An aspartate in a loop of the target, a CRISPR-associated protein of the Csx3 family, sat amid tyrosine, glutamine and arginine side chains from the starting nanobody. Beside it lay a short strand and a hydrophobic patch. All structures here were computed, and every verdict on binding was a prediction from the modelled interface, never a measurement.

Target sequence: MKEDVLFELEEKEKYTILSFRMEKNLVPSALYNLSPPNVNTRKGLILNGRGPIWLYAFLVHFYHPTPFLAVYDPRVGAVVIASHVPEFRPGDVLDIYLGEG

Starting nanobody: AVQLQASGGGFVQPGGSLRLSCAASGFTFNTGTMGWFRQAPGKEREFVSYIQIALDLTYYADSVKGRFTISRDNSKNTVYLQMNSLRAEDTATYYCAKGDRPSRLRQEENVDYWGQGTQVTVSS

Predicted starting complex, target first:
């Protein structure tokens, strides 16, 4: 079975980058069998990929146990969406460069 | 009260090096952004470099990439700017700056606190 979403993890010293891509347009039923990778829940997570709004919402919800969660926008940086730690709050911008996407 | 004390400026020939220090007090060193701006005579103050404290994320203006390095000392609440391969156009008053949040500290309106300037003069 061909995977609809391809994931790649890069664990850094202080955070993890989860990159994803799709070779084809994704339909919502892809969520029925989506199994995102496990991550180190002691580190914050940065999502990096192109995808539909509802995929991003799904992944943000799925990874809520991480200390902080950010979404990478090449025009802005990694925008913190959620945080369980006082060092970060929604709206903070982490100045990381992951490419033009 | 937040205070930023910049030091380490001086006179140097082109190709030389200087290290600036910004000692900070009056806040907790576990988040936020610290960095450097500079202002040459007759010009607007411009961004040089910053470090986002919590993850030690660094960023540099294009004009200084590869020549300048920003760092910090975890034990001394101090940020450093190591300036190598200095050029005449690096001549300016250098200001330490702090933002309360992790942000792109590239514009003056994002700066919550300024230090006093320290002069760097690069001349043959």
């Amino acid at each position: 079975m061909k995977e609809d979403v391809l994931f790649e993890l890069e664990e850094k010293e202080k955070y993890t980058i989860l990159s994803f891509r799709m070779e084809k347009n994704l339909v919502p039923s892809a969520l029925y069998n989506l199994s995102p990778p496990n991550v180190n829940t002691r580190k914050g997570l940065i999502l990096n990929g192109r995808g539909p709004i509802w995929l991003y919402a799904f992944l943000v919800h799925f990874y809520h146990p991480t200390p902080f969660l950010a979404v990478y926008d090449p025009r802005v940086g990694a925008v913190v969406i959620a945080s369980h730690v006082p060092e970060f709050r929604p709206g903070d911008v982490l100045d990381i460069y992951l490419g033009e996407g | 009260a937040v205070q930023l004390q910049a030091s380490g400026g001086g006179f140097v020939q082109p190709g030389g090096s200087l290290r600036l220090s910004c000692a900070a007090s009056g806040f907790t060193f576990n988040t936020g952004t610290m960095g450097w701006f500079r202002q040459a005579p007759g010009k607007e103050r411009e961004f040089v470099s910053y470090i986002q404290i919590a993850l030690d994320l660094t960023y540099y203006a294009d004009s200084v990439k590869g020549r300048f390095t920003i760092s910090r000392d975890n034990s001394k609440n101090t940020v450093y700017l190591q300036m190598n391969s200095l050029r005449a156009e690096d001549t300016a008053t250098y200001y330490c700056a702090k933002g309360d949040r992790p942000s792109r500290l590239r514009q003056e309106e994002n700066v919550d606190y300024w230090g006093q300037g320290t002069q760097v003069t690069v001349s043959s």

Numbering is sequential along each chain rather than by an antibody scheme, making that aspartate Asp95. Every swap was made in the binder, on the current lead, which was initially the starting nanobody.

The first design was p.Thr31Asp + p.Gln52Asn. In CDR1, Thr31 had hydrogen-bonded to the backbone of target Glu87, and in CDR2, Gln52 had done so at target Val93 and Asp95. Predicted affinity decreased. Those bonds disappeared, as did the main-chain bond between binder Pro102 and target Val93. Asparagine was probably too short, though an acid beside Glu87 may also have contributed.

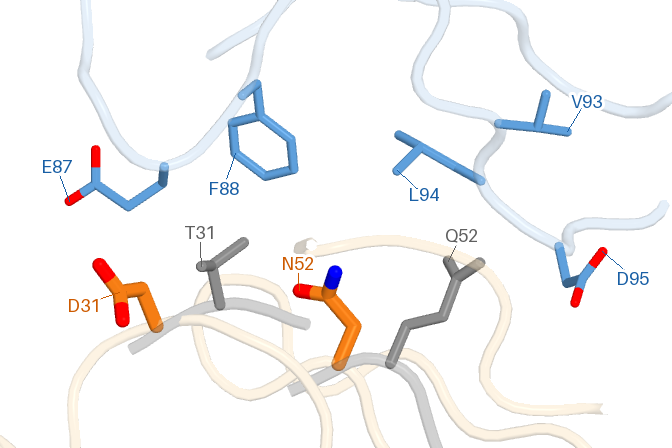
The swaps p.Thr31Asp + p.Gln52Asn, with old side chains gray, new ones orange, and target residues, including Glu87, Val93 and Asp95, blue. Only one of the repeated predictions is pictured each time, with dashes for its possible hydrogen bonds; a bond that most other predictions lack is treated as absent in the text.

In p.Leu55Glu, an acid replaced a CDR2 leucine that had nestled against target Lys14, Tyr15 and Phe88. This was predicted to weaken binding greatly. The nanobody could not be placed reliably, perhaps because burying a carboxylate against aromatic rings cost more than the nearby lysine could repay.

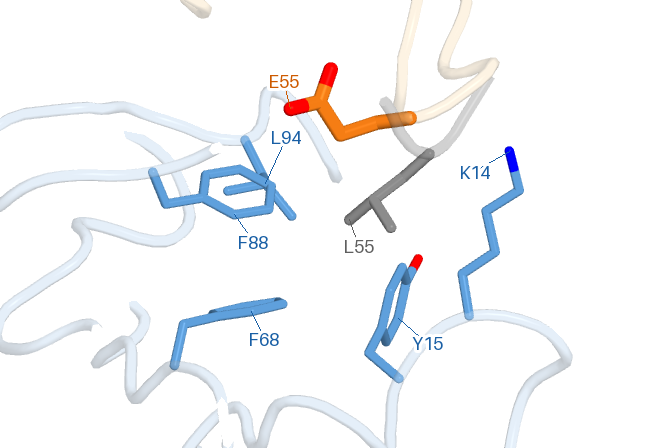
The swap p.Leu55Glu among target Lys14, Tyr15, Phe68, Phe88 and Leu94.

Next came p.Asn30Ser + p.Thr31Arg, where Asn30 had grazed target Glu87 and Thr31 had bonded to its backbone. The pair was expected to hurt. Arg31 bonded to the backbone of target Pro86 instead, an exchange that did not clearly explain the loss.

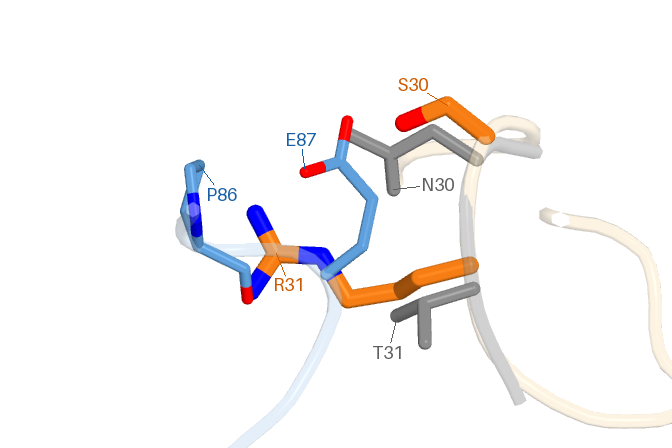
The swaps p.Asn30Ser + p.Thr31Arg beside target Pro86 and Glu87.

The design p.Ala54Met + p.Leu57Val + p.Tyr59Phe + p.Arg106Lys spanned the site. Ala54 had touched target Phe88, Leu57 had covered target Leu94 and Ile96, and Tyr59 and Arg106 had met target Asp95, the arginine through a salt bridge. Predicted affinity decreased sharply, leaving no trustworthy pose. Methionine may have crowded Phe88, but no swap could be singled out.

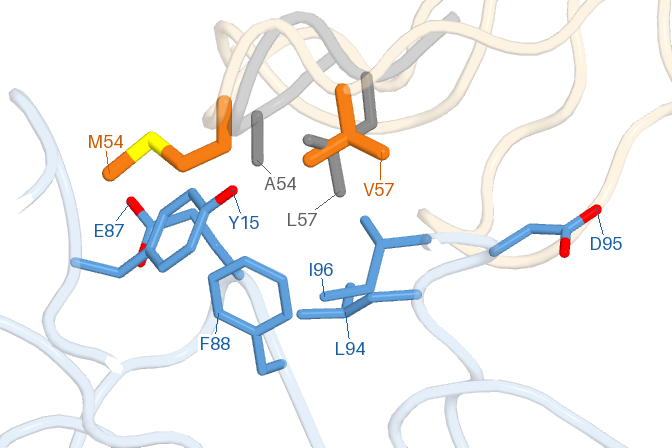
The swaps p.Ala54Met + p.Leu57Val near target Phe88, Leu94 and Ile96.

With p.Thr31Val, the threonine bonded to target Glu87 lost its hydroxyl but kept its shape. Predicted affinity was essentially unchanged. Valine still rested on Glu87, suggesting that the hydrogen bond was dispensable.

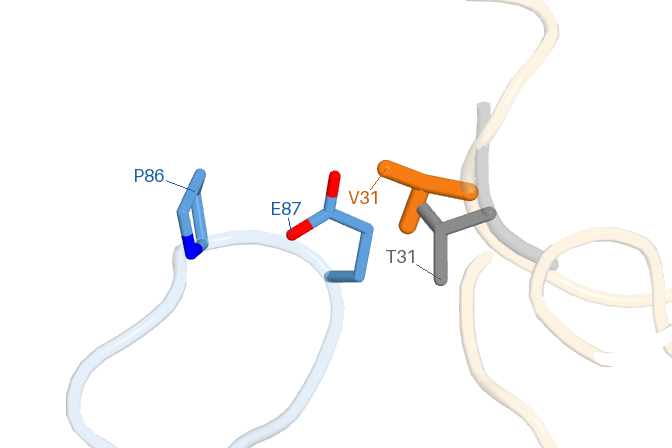
The swap p.Thr31Val beside target Pro86 and Glu87.

All three CDRs changed in p.Asn30Ser + p.Gln52Leu + p.Leu57Phe + p.Arg104Lys. Asn30 had brushed target Glu87, Gln52 had bonded to the target backbone, and Leu57 had lain on target Leu94 and Ile96. In CDR3, Arg104 had bonded to the backbone of target Val76 and paired with target Asp95. The design was predicted to bind worse. Phe57 and Lys104 both touched Asp95, but the salt bridge vanished, along with the hydrogen bonds from binder positions 31, 52 and 102. Leucine's lack of an amide was one plausible cause.

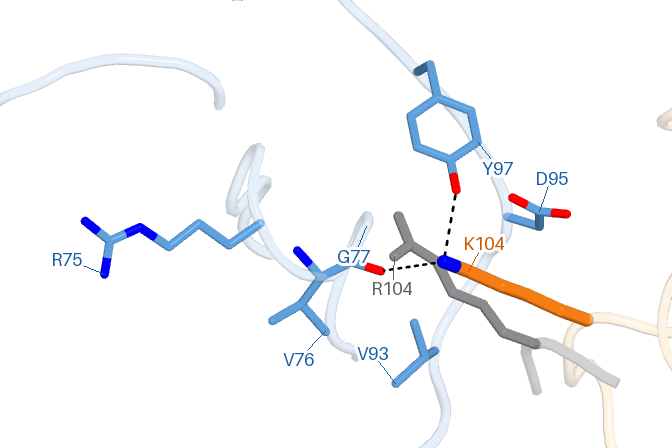
The swap p.Arg104Lys near target Val76, Asp95 and Tyr97.

In p.Leu55Trp + p.Tyr59Asn, the residue against target Tyr15 and Phe88 grew, while the one against target Asp95 shrank. This was expected to hurt badly, and no dependable pose emerged. The indole may have been too bulky, although its effect was not isolated.

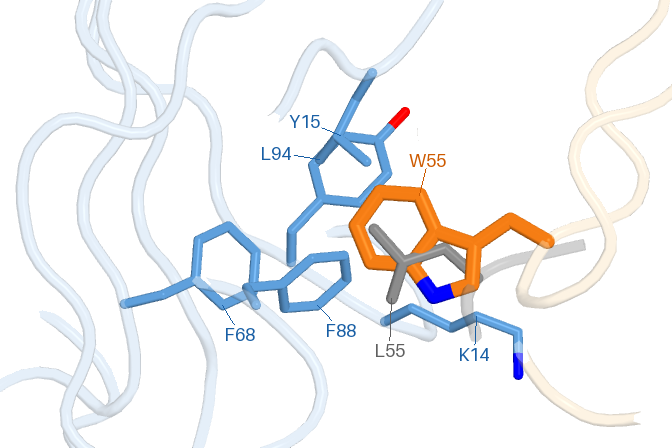
The swap p.Leu55Trp among target Tyr15, Phe68, Phe88 and Leu94.

Two salt-bridging residues changed in p.Asp56Gly + p.Arg104Lys: Asp56 had paired with target Lys14, and Arg104 with target Asp95. Predicted affinity increased, and this became the current lead. Both bridges were gone, but Lys104 still bonded to the backbone of target Val76, and binder Leu55 reached target Leu94. Exposed salt bridges often contribute little, and glycine may have relaxed the CDR2 turn, though the credit belonged to the pair.

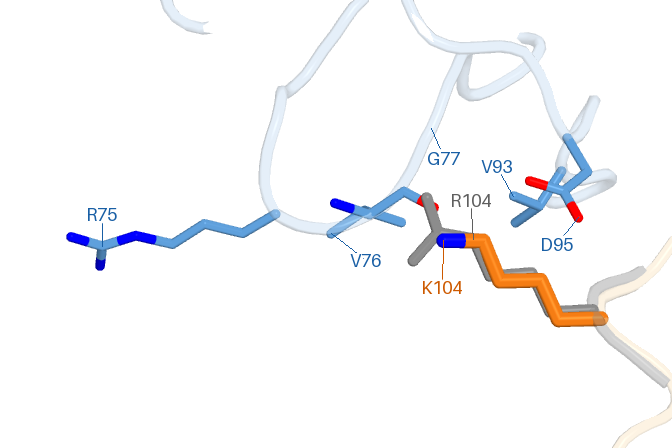
The swap p.Arg104Lys near target Val76, Val93 and Asp95.

The swap p.Arg101Gly removed a CDR3 side chain that had lain against the like-charged target Arg89 while forming a salt bridge with target Asp92. The design was predicted to bind far worse and had no convincing pose. The arginine's contacts apparently outweighed any repulsion, and glycine may also have loosened the loop.

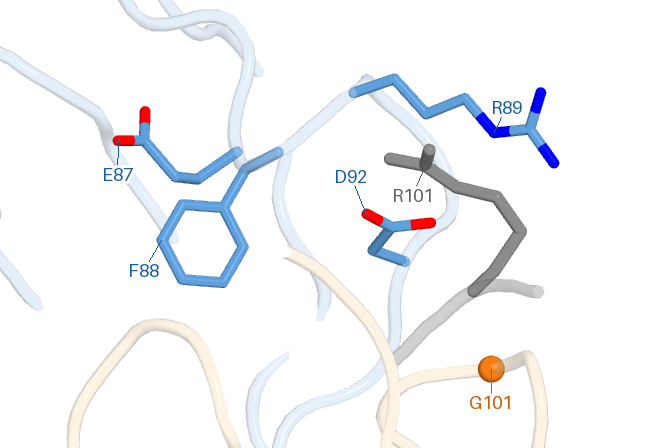
The swap p.Arg101Gly near target Phe88, Arg89 and Asp92.

Next door, p.Pro102Val replaced a proline that had touched target Phe88 and Asp92 and shared a main-chain bond with target Val93. It was predicted to strengthen binding and was carried forward. Valine kept those contacts, and binder Arg101 gained a bond to the backbone of target Pro90, although binder Thr31 lost its hydrogen bond and Arg106 its salt bridge. Valine favors extended backbone, which probably suited pairing with the target strand.

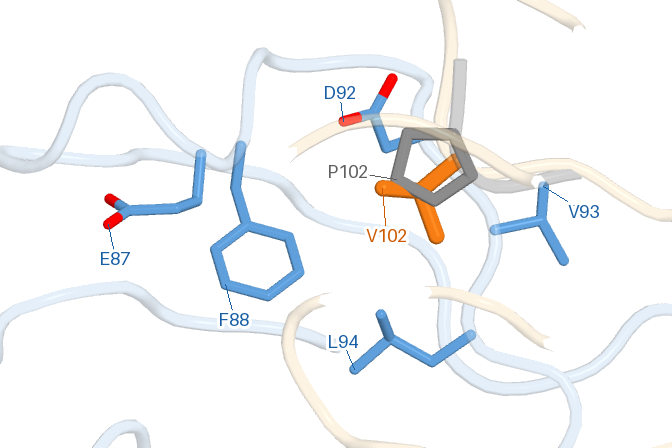
The swap p.Pro102Val against target Phe88, Asp92 and Val93.

In p.Asn30Leu + p.Thr58Leu + p.Tyr59Ala + p.Ser103Asn, only Tyr59 had made firm contact, with target Asp95. Asn30, Thr58 and Ser103 had skimmed target Glu87, Asp95 and Val93, respectively. The combination was expected to help, and all four entered the current lead. None of the new side chains more than grazed the target, so the contacts left the gain unexplained.

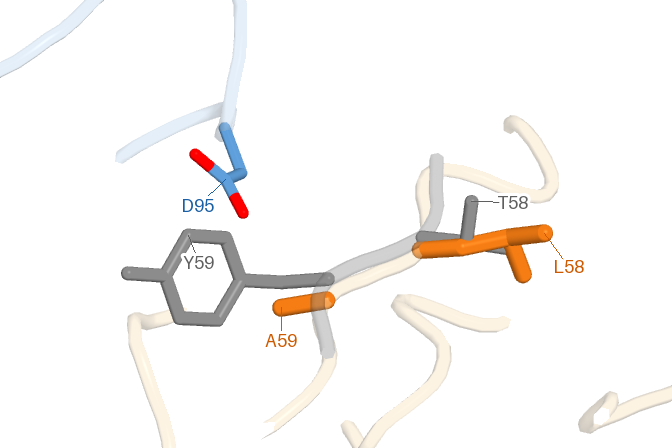
The swaps p.Thr58Leu + p.Tyr59Ala beside target Asp95.

The reversal p.Val102Pro replaced the valine lying on target Phe88 and Asp92. Predicted affinity decreased steeply. The main-chain bond to target Val93 survived, but binder Arg101 lost its bond to target Pro90, and binder Thr31 left target Glu87. The rigid ring probably constrained the neighboring backbone unfavorably.

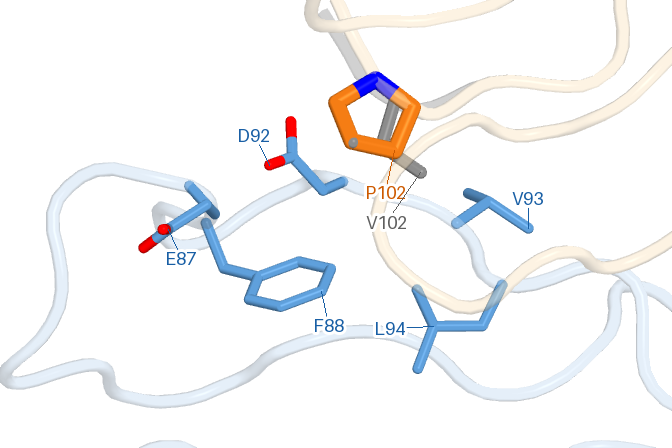
The swap p.Val102Pro against target Phe88, Asp92 and Val93.

Then came p.Tyr50Glu + p.Asp100Tyr + p.Arg101Phe + p.Val102Thr. Tyr50 had hydrogen-bonded to target Asp95, and the Asp100 backbone to target Arg89, while Arg101 and Val102 had both met target Asp92. The set was predicted to weaken binding severely, and its placement was uncertain. Adding an acid and removing a base near these aspartates probably spoiled the charge match.

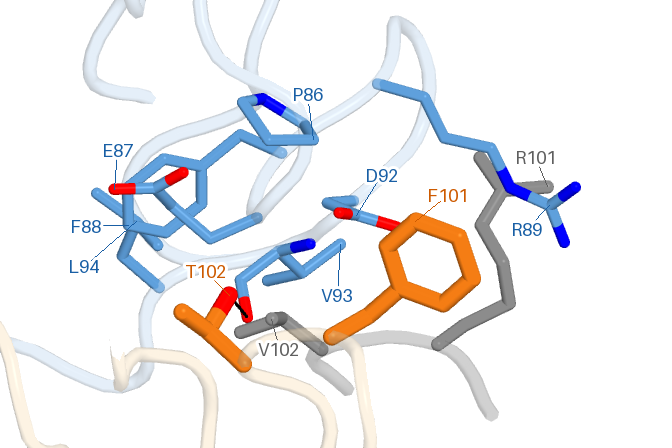
The swaps p.Arg101Phe + p.Val102Thr near target Phe88, Arg89 and Asp92.

Back in CDR1, p.Leu30Ser + p.Thr31Ile changed a leucine with no lasting contact and the threonine resting on target Glu87. Predicted affinity held about level, and the current lead stayed. Ser30 hydrogen-bonded to Glu87 and Ile31 leaned on target Pro86, apparently an even trade.

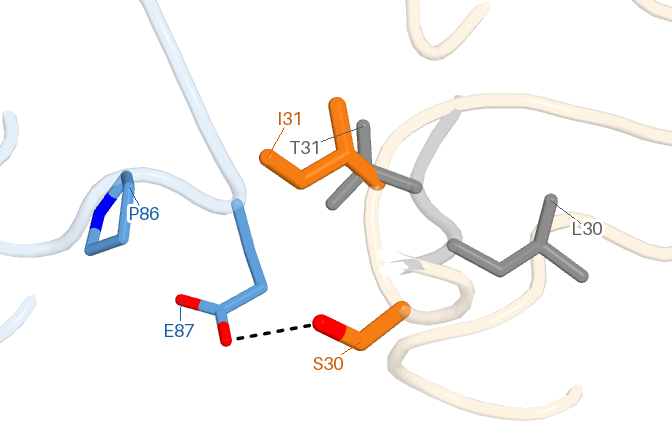
The swaps p.Leu30Ser + p.Thr31Ile beside target Pro86 and Glu87.

The design p.Ala59Tyr + p.Val102Pro restored two starting residues, where Ala59 had hardly reached target Asp95 and Val102 had bonded to target Val93. It was predicted to bind worse. Tyr59 bonded to the Asp95 backbone and binder Asn103 to that of Val93, but binder Pro102 and Gln52 lacked their Val93 bonds. The loss was smaller than with proline alone, so tyrosine may have partly compensated.

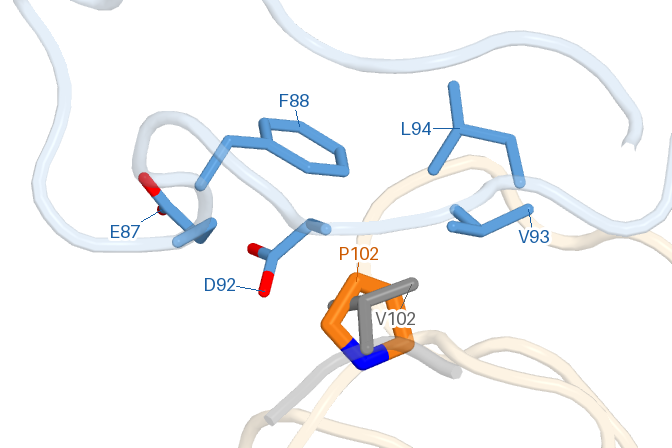
The swap p.Val102Pro near target Phe88, Asp92, Val93 and Leu94.

On its own, p.Gln52Asn shortened the amide side chain that had reached the backbone of target Val93 and Asp95. A large decrease in predicted affinity followed, with no credible pose. Losing one methylene probably left the amide out of reach.

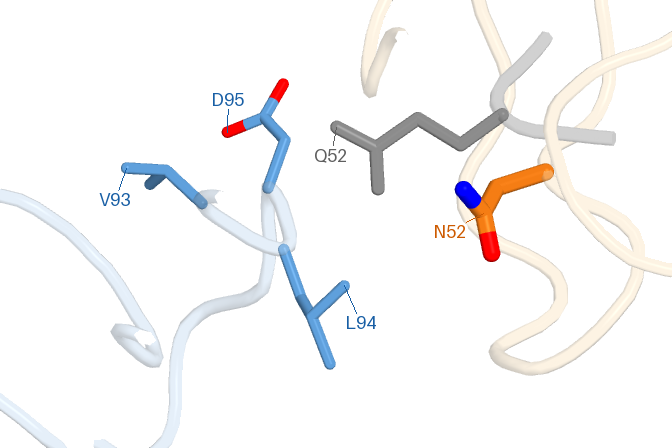
The swap p.Gln52Asn beside target Val93, Leu94 and Asp95.

The single swap p.Thr31Ile enlarged the residue touching target Glu87. It was expected neither to help nor to hurt and was not kept. Isoleucine preserved the contact, suggesting that any beta-branched residue served here.

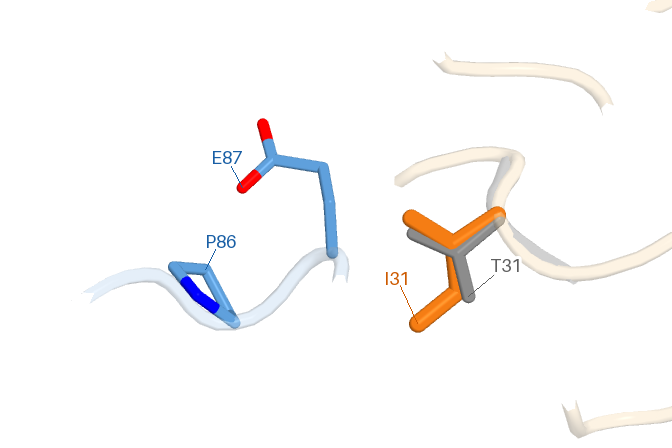
The swap p.Thr31Ile beside target Pro86 and Glu87.

In p.Gly99Lys, a charge was added at a CDR3 position that had made no consistent target contact. Predicted affinity scarcely moved, and glycine was retained. Binder Asn103 settled against target Val93, but the lysine found no partner, presumably lying too far away.

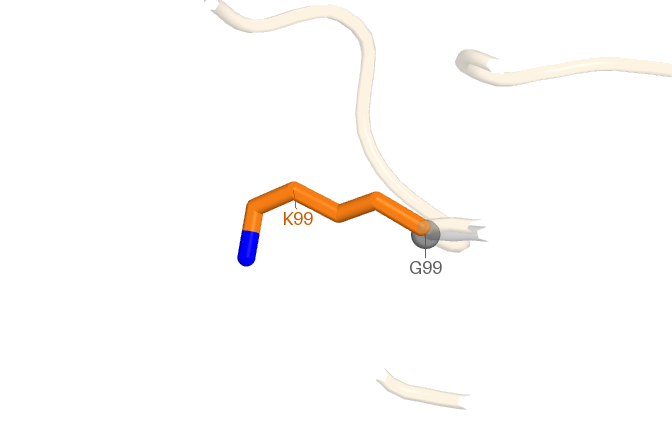
The swap p.Gly99Lys, with no target residue near enough to draw.

The design p.Gln52Asn + p.Val102Pro + p.Arg106Tyr + p.Asn110Asp changed Gln52 and Val102, both bonded to target Val93, along with two CDR3 residues that had no stable partner on the target. It was predicted to bind much worse and could not be positioned with confidence. Each of the first two swaps had been unfavorable alone, which probably sufficed to explain this.

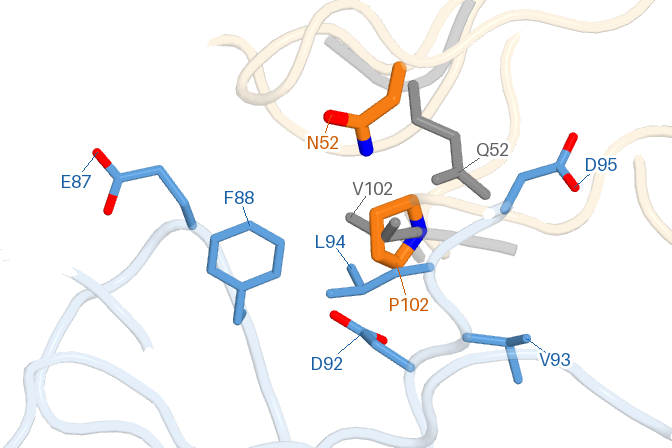
The swaps p.Gln52Asn + p.Val102Pro, laid onto the earlier design's pose, near target Phe88, Asp92, Val93 and Asp95.

The best design overall carried p.Asn30Leu + p.Asp56Gly + p.Thr58Leu + p.Tyr59Ala + p.Pro102Val + p.Ser103Asn + p.Arg104Lys. It had a confidently modelled interface and was predicted to bind far better than the start.

Its sequence: AVQLQASGGGFVQPGGSLRLSCAASGFTFLTGTMGWFRQAPGKEREFVSYIQIALGLLAYADSVKGRFTISRDNSKNTVYLQMNSLRAEDTATYYCAKGDRVNKLRQEENVDYWGQGTQVTVSS

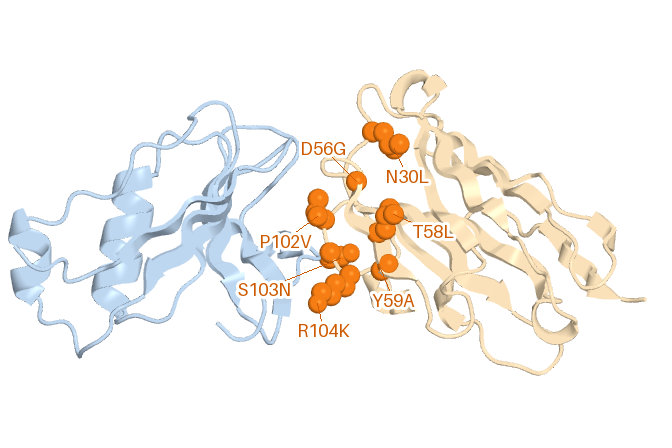
The whole final complex, with the target pale blue, the binder pale orange and side chains that differ from the start as orange spheres.

The predictions favored a binder that gripped the target backbone around Val93, using glutamine's full reach at position 52 and valine at 102. They also favored arginine at 101 facing target Asp92, and leucine at 55 on the patch formed by target Tyr15, Phe88 and Leu94. Binder Tyr50, Ala54, Leu57 and Lys104 extended the interface, although none was tested alone, while position 31 accepted threonine, valine or isoleucine. The choices to avoid were a shorter amide at 52, an acid or possibly a bulky ring at 55, loss of the arginine at 101, and proline at 102.